Engineer: The site has an exposed tryptophan, set among arginines and a lysine where a helix runs into a loop. It belongs to SdhE, an FAD assembly factor from Gammaproteobacteria.

The target sequence is MSEVLPVGKLRWRCRRGVRELDVLLTRFLDQTYDTLSNSQKLAFCSLLEVQDPIIMDWIFARSSSDEEDVQDIVKQLAKLVD

The starting design, a 65-residue minibinder, is PLPGFSPKDQRIIRMRLREVMDFNKEFPEVSAEELVDILLDDLRDNGVDTSFAQVEAIIKAWMAQ

Modelled complex:
């Protein structure tokens, strides 16, 4: 289970090398992250440990996370997709 | 100055340091201590055996230029 990371480390880890994912994660960090509870922040940190293809499958609803808190973060990320 | 590192490790350090310092240009509010932590984790992920003190010295030397 991940710990809550300092924001600078989070920002570094949002840079995935996949353009669509970089934009989405960075936008979420800028717009939503500060509104999250500690448990929601831990779930976002946990999401950053997941492989990029899996995160993309979750965001586009091709599959879902078994962890409720992580899936809630994914749903919020999906709302930021244009 | 990278005394004590192998030539292979020195190449990795120079490459990854550039990436971290480019990141810092984009996000200058990230503290020096946090940059040290970021580079330390990144170097260890790339197989470089190093410590906080060594990485701190590397970043301080870069910033002094």

Analyst: The structures and outcomes here all come from computation: plausible, but never verified by measurement. In the starting model, the binder's V20, F23 and I38 lie against that tryptophan, target W12, while its E26 and D41 pair with target R15 and K9.

Engineer: Does the V20I+F23I+E29D+D42P variant still hold onto the target as well as before?

Analyst: No, it is predicted to hold far less well. Binder V20 and F23 originally meet target W12, with F23 also reaching R11 and R15. Binder D42 grazes W12, and E29 makes no lasting contact. The variant has no reliable pose. Losing an aromatic ring or putting proline into helix 2 could each hurt, but the edits come together, so none can be singled out.

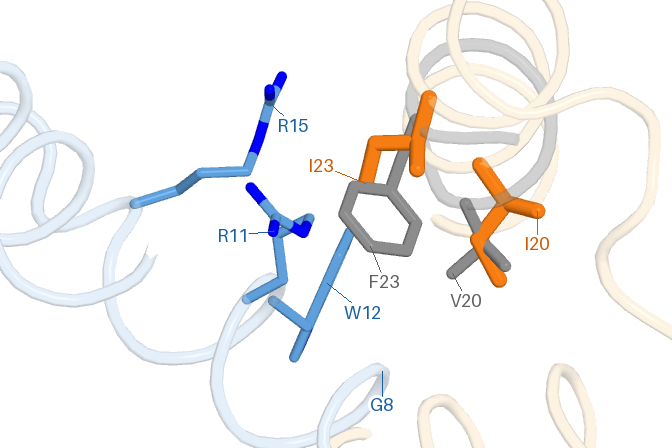
F23I and V20I laid onto the earlier pose near target G8, R11, W12 and R15, with old side chains gray, new ones orange and target residues blue. These views use one predicted model apiece and draw its polar contacts as dashes; the discussion ignores those that don't recur across predictions.

Engineer: Up, down, or flat: binding after F27R?

Analyst: Down, in the prediction. Binder F27, in the loop after helix 1, rests against target R11. With arginine there, the model finds no convincing placement. A positive charge is probably a poor replacement for a ring beside another arginine.

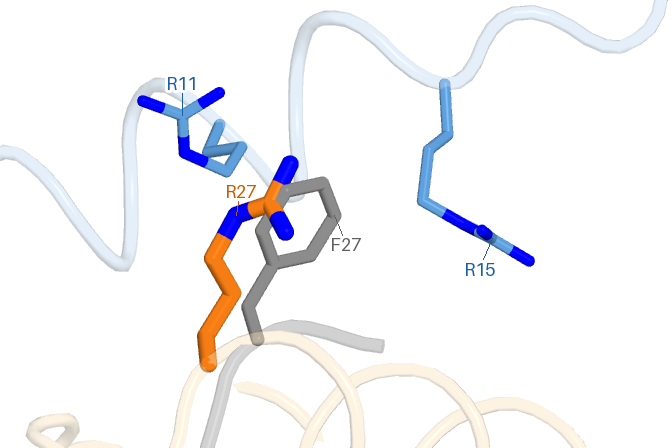
F27R with target R11 and R15.

Engineer: Is binding gained or reduced with I38W?

Analyst: Gained, as modelled. Binder I38, on helix 2, touches target K9 and W12; tryptophan keeps both and reaches G8. Glycine has no side chain, so it may leave room for a broad ring to lie close to the target helix. Elsewhere, binder R16 gains hydrogen bonds to the backbone of target R15 and R16, and binder E19 meets W12. Binder E34 gives up its hydrogen bonds to the G8 and K9 backbone. This variant becomes the working design.

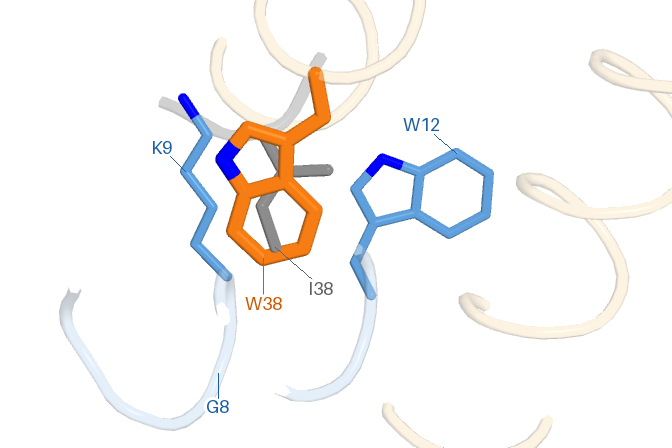
I38W with target G8, K9 and W12.

Engineer: Would you estimate that F27Y improves, impairs, or maintains binding?

Analyst: It likely maintains it, with about the same computed result. Tyrosine lies against target R11 as phenylalanine does, suggesting that the ring matters and the hydroxyl adds little. The working design keeps F27.

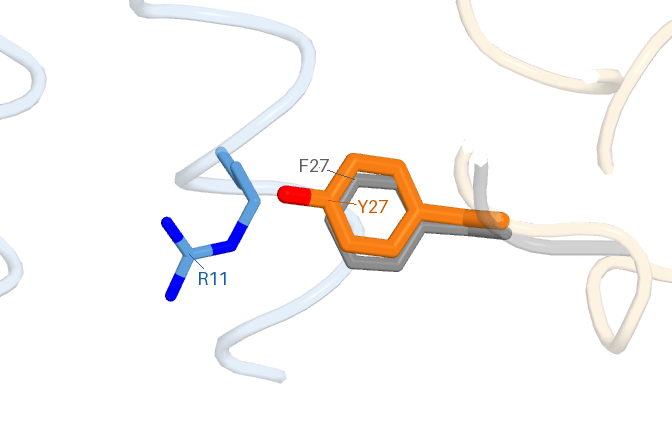
F27Y with target R11.

Engineer: Does D42F cost us anything in binding to the target?

Analyst: Yes, a large loss is predicted. In the working design, binder D42 on helix 2 sits against target W12. With phenylalanine, no dependable pose emerges. The ring may crowd W12, and the edit also removes a negative charge facing a positive site.

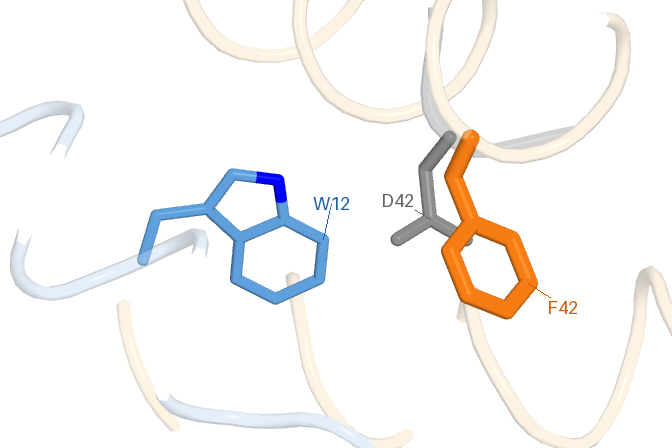
D42F laid onto the earlier pose beside target W12.

Engineer: Does V20Y raise, lower, or preserve binding?

Analyst: It lowers predicted binding. Binder V20, on helix 1, fits against target W12, whereas tyrosine only brushes it. Binder L39 now meets W12 and D45 pairs with target R13, but binder E19 stops lying against R15. I infer that the stiff, bulky ring fits this space poorly and shifts the interface.

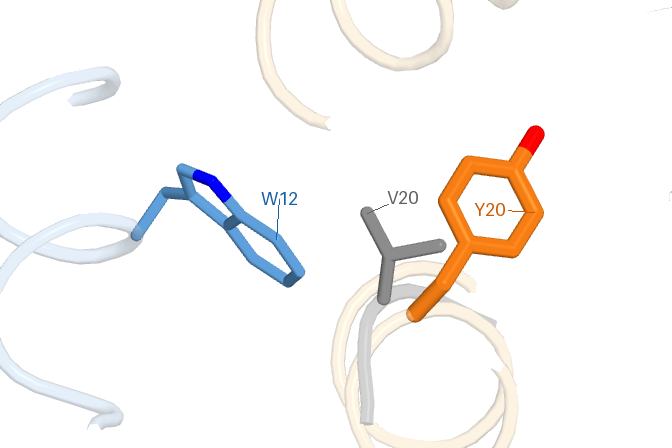
V20Y with target W12.

Engineer: Does the F23M variant hold on as well as the working design?

Analyst: No, the predicted hold is much weaker. Binder F23, on helix 1, spans target R11, W12 and R15, and the methionine variant cannot be placed with confidence. Methionine is hydrophobic too, but it lacks the flat aromatic face that can suit both tryptophan and arginine neighbors.

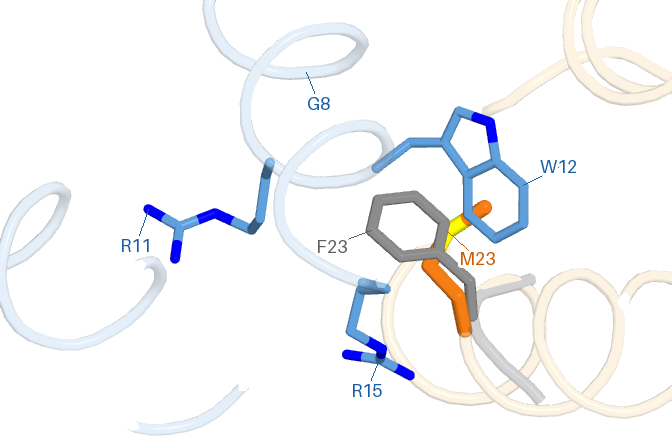
F23M laid onto the earlier pose near target G8, R11, W12 and R15.

Engineer: Up, down, or flat after R16Y+E19M+F23W+D45A?

Analyst: Far down, by the model. Before the edits, binder R16 touches target W12 and bonds to the loop backbone, E19 forms a salt bridge with R15, F23 meets R11, W12 and R15, and D45 skims R13. Afterward there is no trustworthy pose. Several polar interactions and a packing residue change at once, so the cause stays unresolved.

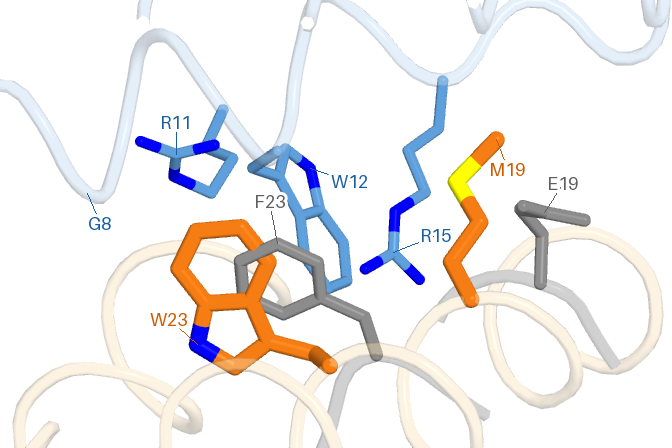
F23W and E19M with target G8, R11, W12 and R15.

Engineer: Is binding gained or reduced with F23W alone?

Analyst: Greatly reduced, in the prediction. Phenylalanine's contacts with target R11, W12 and R15 give way to an uncertain pose. Being aromatic is apparently not enough, and the larger ring may not fit among those side chains. This edit could account for the previous drop, though that does not clear the other edits.

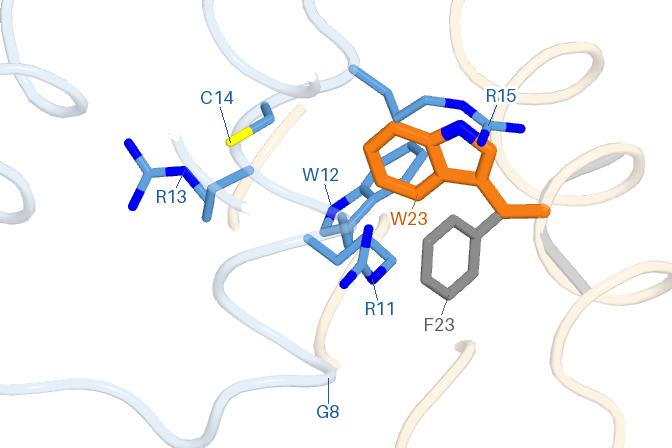
F23W laid onto the earlier pose near target G8, R11, W12, R13, C14 and R15.

Engineer: Now that W38 is present, does F27R improve, impair, or maintain binding?

Analyst: It likely impairs it. This time the model gives a pose, with binder R27 putting its positive charge close to target R11, where the ring had rested. Binder R16 loses its hydrogen bonds to the target backbone, and E19 leaves W12. New salt bridges from binder D37 to K9 and D45 to R13 do not make up the difference. Repulsion would fit both F27R results.

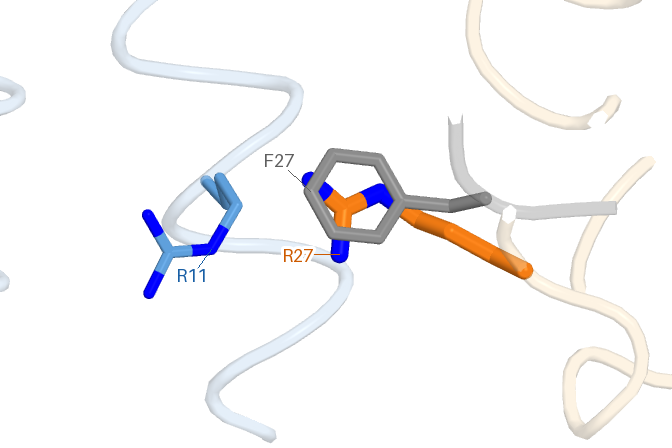
F27R with target R11.

Engineer: Does V20M cost us anything?

Analyst: No, it is predicted to gain binding. Methionine touches target W12 just as valine does, so the contact partners alone do not explain the gain. Its longer, flexible chain may mold to W12 in a way that neither short valine nor rigid tyrosine can. M20 joins the working design.

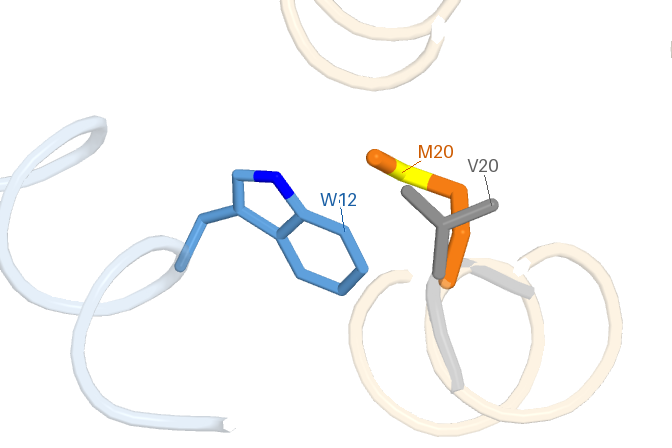
V20M with target W12.

Engineer: Does V30H+R44L+A61E+M63R raise, lower, or preserve binding?

Analyst: It raises it, as computed. In the working design, none of these binder positions keeps a contact with the target. Afterward, H30 in the loop just grazes target G8, while L44 on helix 2 and E61 and R63 on helix 3 still make no regular contact. The interface offers little explanation, and no single edit can take the credit. All four are carried forward.

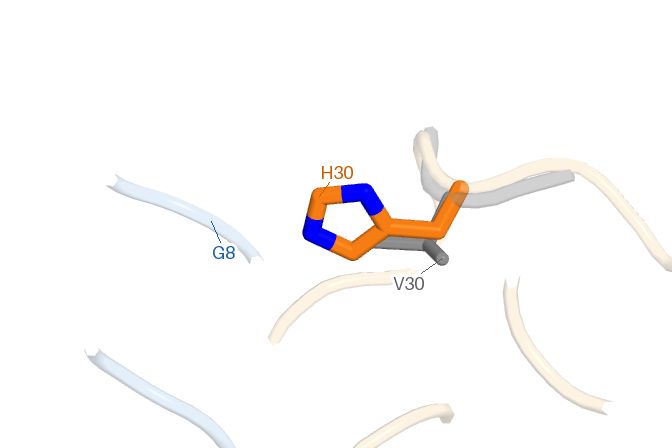
V30H with target G8.

Engineer: If we go back to isoleucine with W38I, does the binder hold on as well?

Analyst: No, it is expected to hold far less well. Isoleucine here touches the same target residues as tryptophan: G8, K9 and W12. But binder R16 loses W12 and its bond to the R15 backbone, and E19 no longer lies against R15. This comes despite new salt bridges from binder D37 and D45 and a hydrogen bond from D42 to W12. The large ring probably helps seat the binder so that helix 1 engages too. W38 stays.

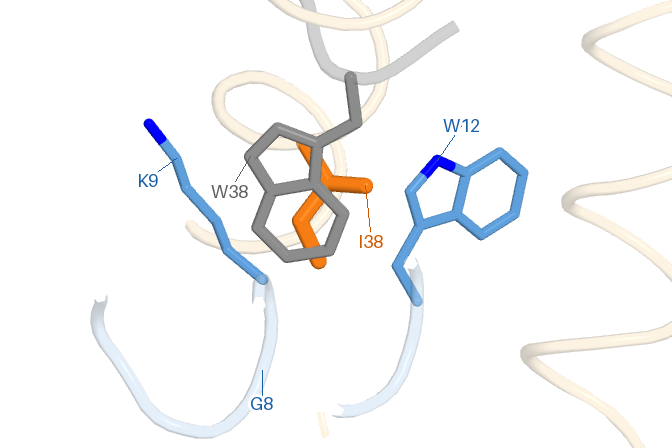
W38I with target G8, K9 and W12.

Engineer: Up, down, or flat with F23I on its own?

Analyst: Sharply down, in the model. Isoleucine keeps target R11 and W12 and picks up G8, but loses R15. The pose shifts: binder E26 loses its salt bridge with R15, E19 leaves W12, binder R16 bonds to the W12 backbone, and F27 reaches target V7. Taken with the methionine and tryptophan variants, this suggests that phenylalanine's particular size and flatness suit the spot.

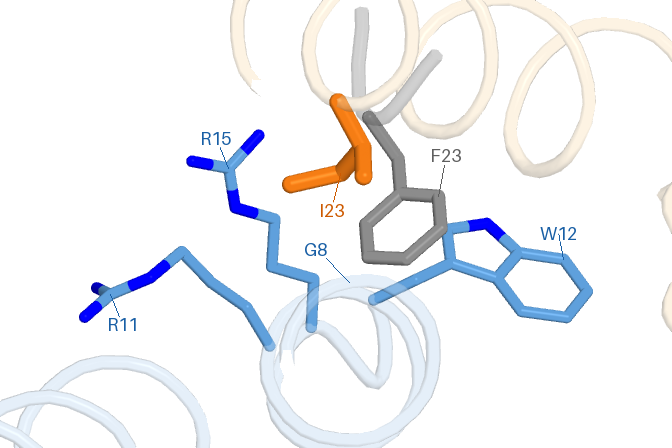
F23I with target G8, R11, W12 and R15, the old binder laid onto the new pose.

Engineer: Is binding gained or reduced with R16T+F23L+E26Y+D42N?

Analyst: Heavily reduced, as predicted, with no credible pose. In the working design, binder R16, F23 and D42 all touch target W12, and R16, F23 and E26 all engage R15. The edits shorten the arginine, replace the ring and remove two negative charges. Any of them could contribute, and this variant cannot separate them.

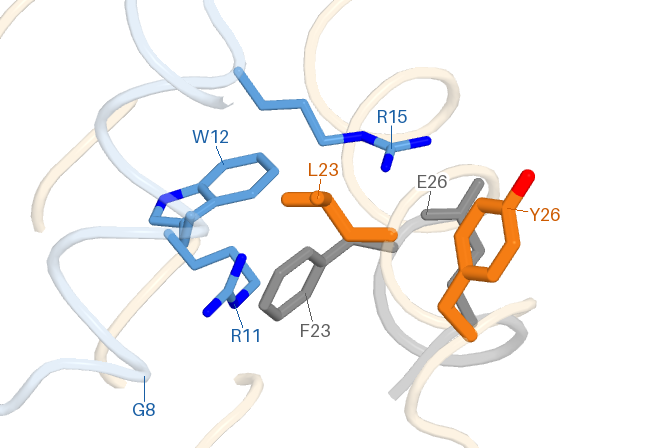
F23L and E26Y laid onto the earlier pose near target G8, R11, W12 and R15.

Engineer: What is your estimate for R16E: improves, impairs, or maintains?

Analyst: It likely impairs binding, and severely. Binder R16, on helix 1, lies along target W12 and hydrogen-bonds to the R15 backbone; with glutamate, the model settles on no clear pose. An acid might seem suited to such a positive site, but it is shorter and cannot donate a hydrogen bond to a backbone carbonyl. Local fit seems to outweigh overall charge here.

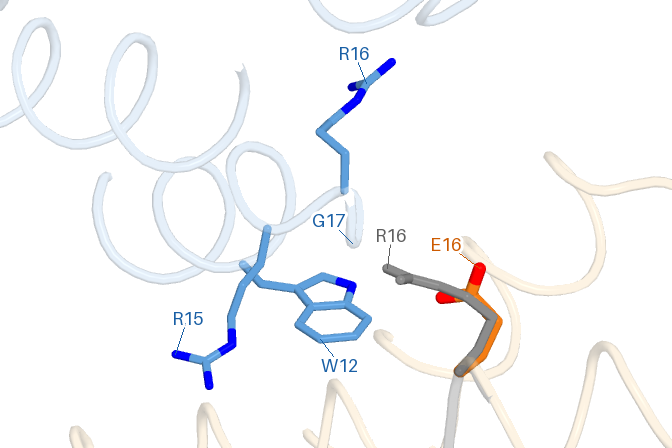
R16E laid onto the earlier pose near target W12, R15, R16 and G17.

Engineer: Does E26N cost us any binding?

Analyst: Yes, the prediction shows a loss. Binder E26, on helix 1, forms a salt bridge with target R15, which the shorter, neutral asparagine scarcely reaches. The binder's D22 pairs with R15 instead, while E19 stops resting against it. That substitute pairing appears not to compensate, so E26 stays.

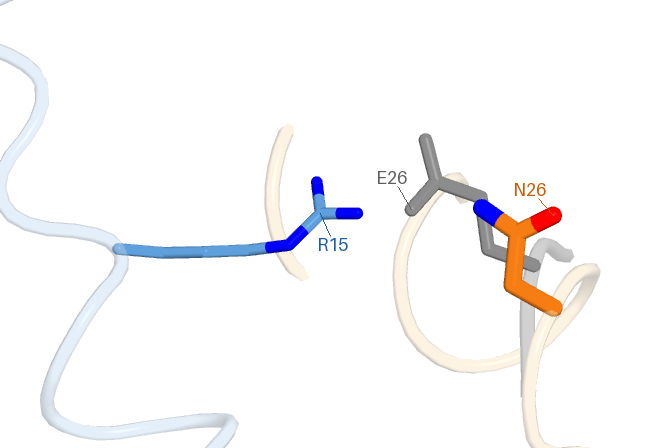
E26N with target R15.

Engineer: Which design comes out best overall?

Analyst: The one carrying V20M+V30H+W38 together with R44L+A61E+M63R, where W38 comes from the I38W edit. It is predicted to bind far better than the start, and its interface is modelled with confidence.

Its sequence is PLPGFSPKDQRIIRMRLREMMDFNKEFPEHSAEELVDWLLDDLLDNGVDTSFAQVEAIIKEWRAQ

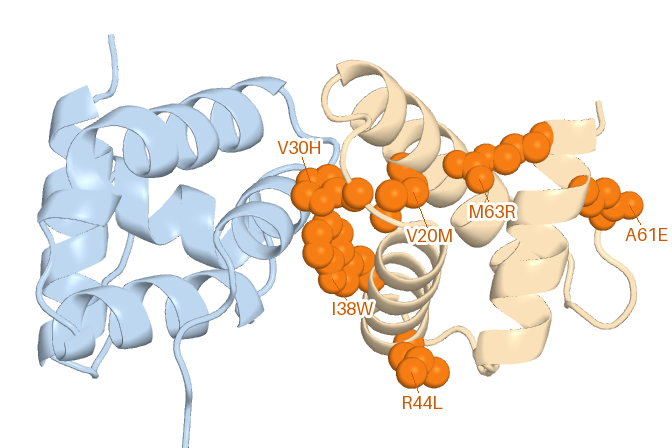
The whole final complex, with the target pale blue, the binder pale orange and side chains that differ from the start shown as orange spheres.

Engineer: So what does this target want from a binder?

Analyst: The predictions favor a close-fitting surround for target W12. On the binder, that means phenylalanine at 23, spanning target R11, W12 and R15; flexible methionine at 20; and a broad tryptophan at 38, covering G8, K9 and W12. Arginine at 16 adds contact with W12 and a hydrogen bond to the loop backbone, while phenylalanine or tyrosine at 27 suits target R11.

Around that core, they favor acids placed to meet specific charges: binder E26 and E19 at target R15, and D41 at K9, although only E26 is tested alone. They argue against replacing F23, shrinking W38, putting tyrosine at 20 or phenylalanine in place of D42, reversing the charge at 16, and setting arginine at 27. Extra salt bridges do not rescue the variants whose fit around target W12 and R15 is disturbed.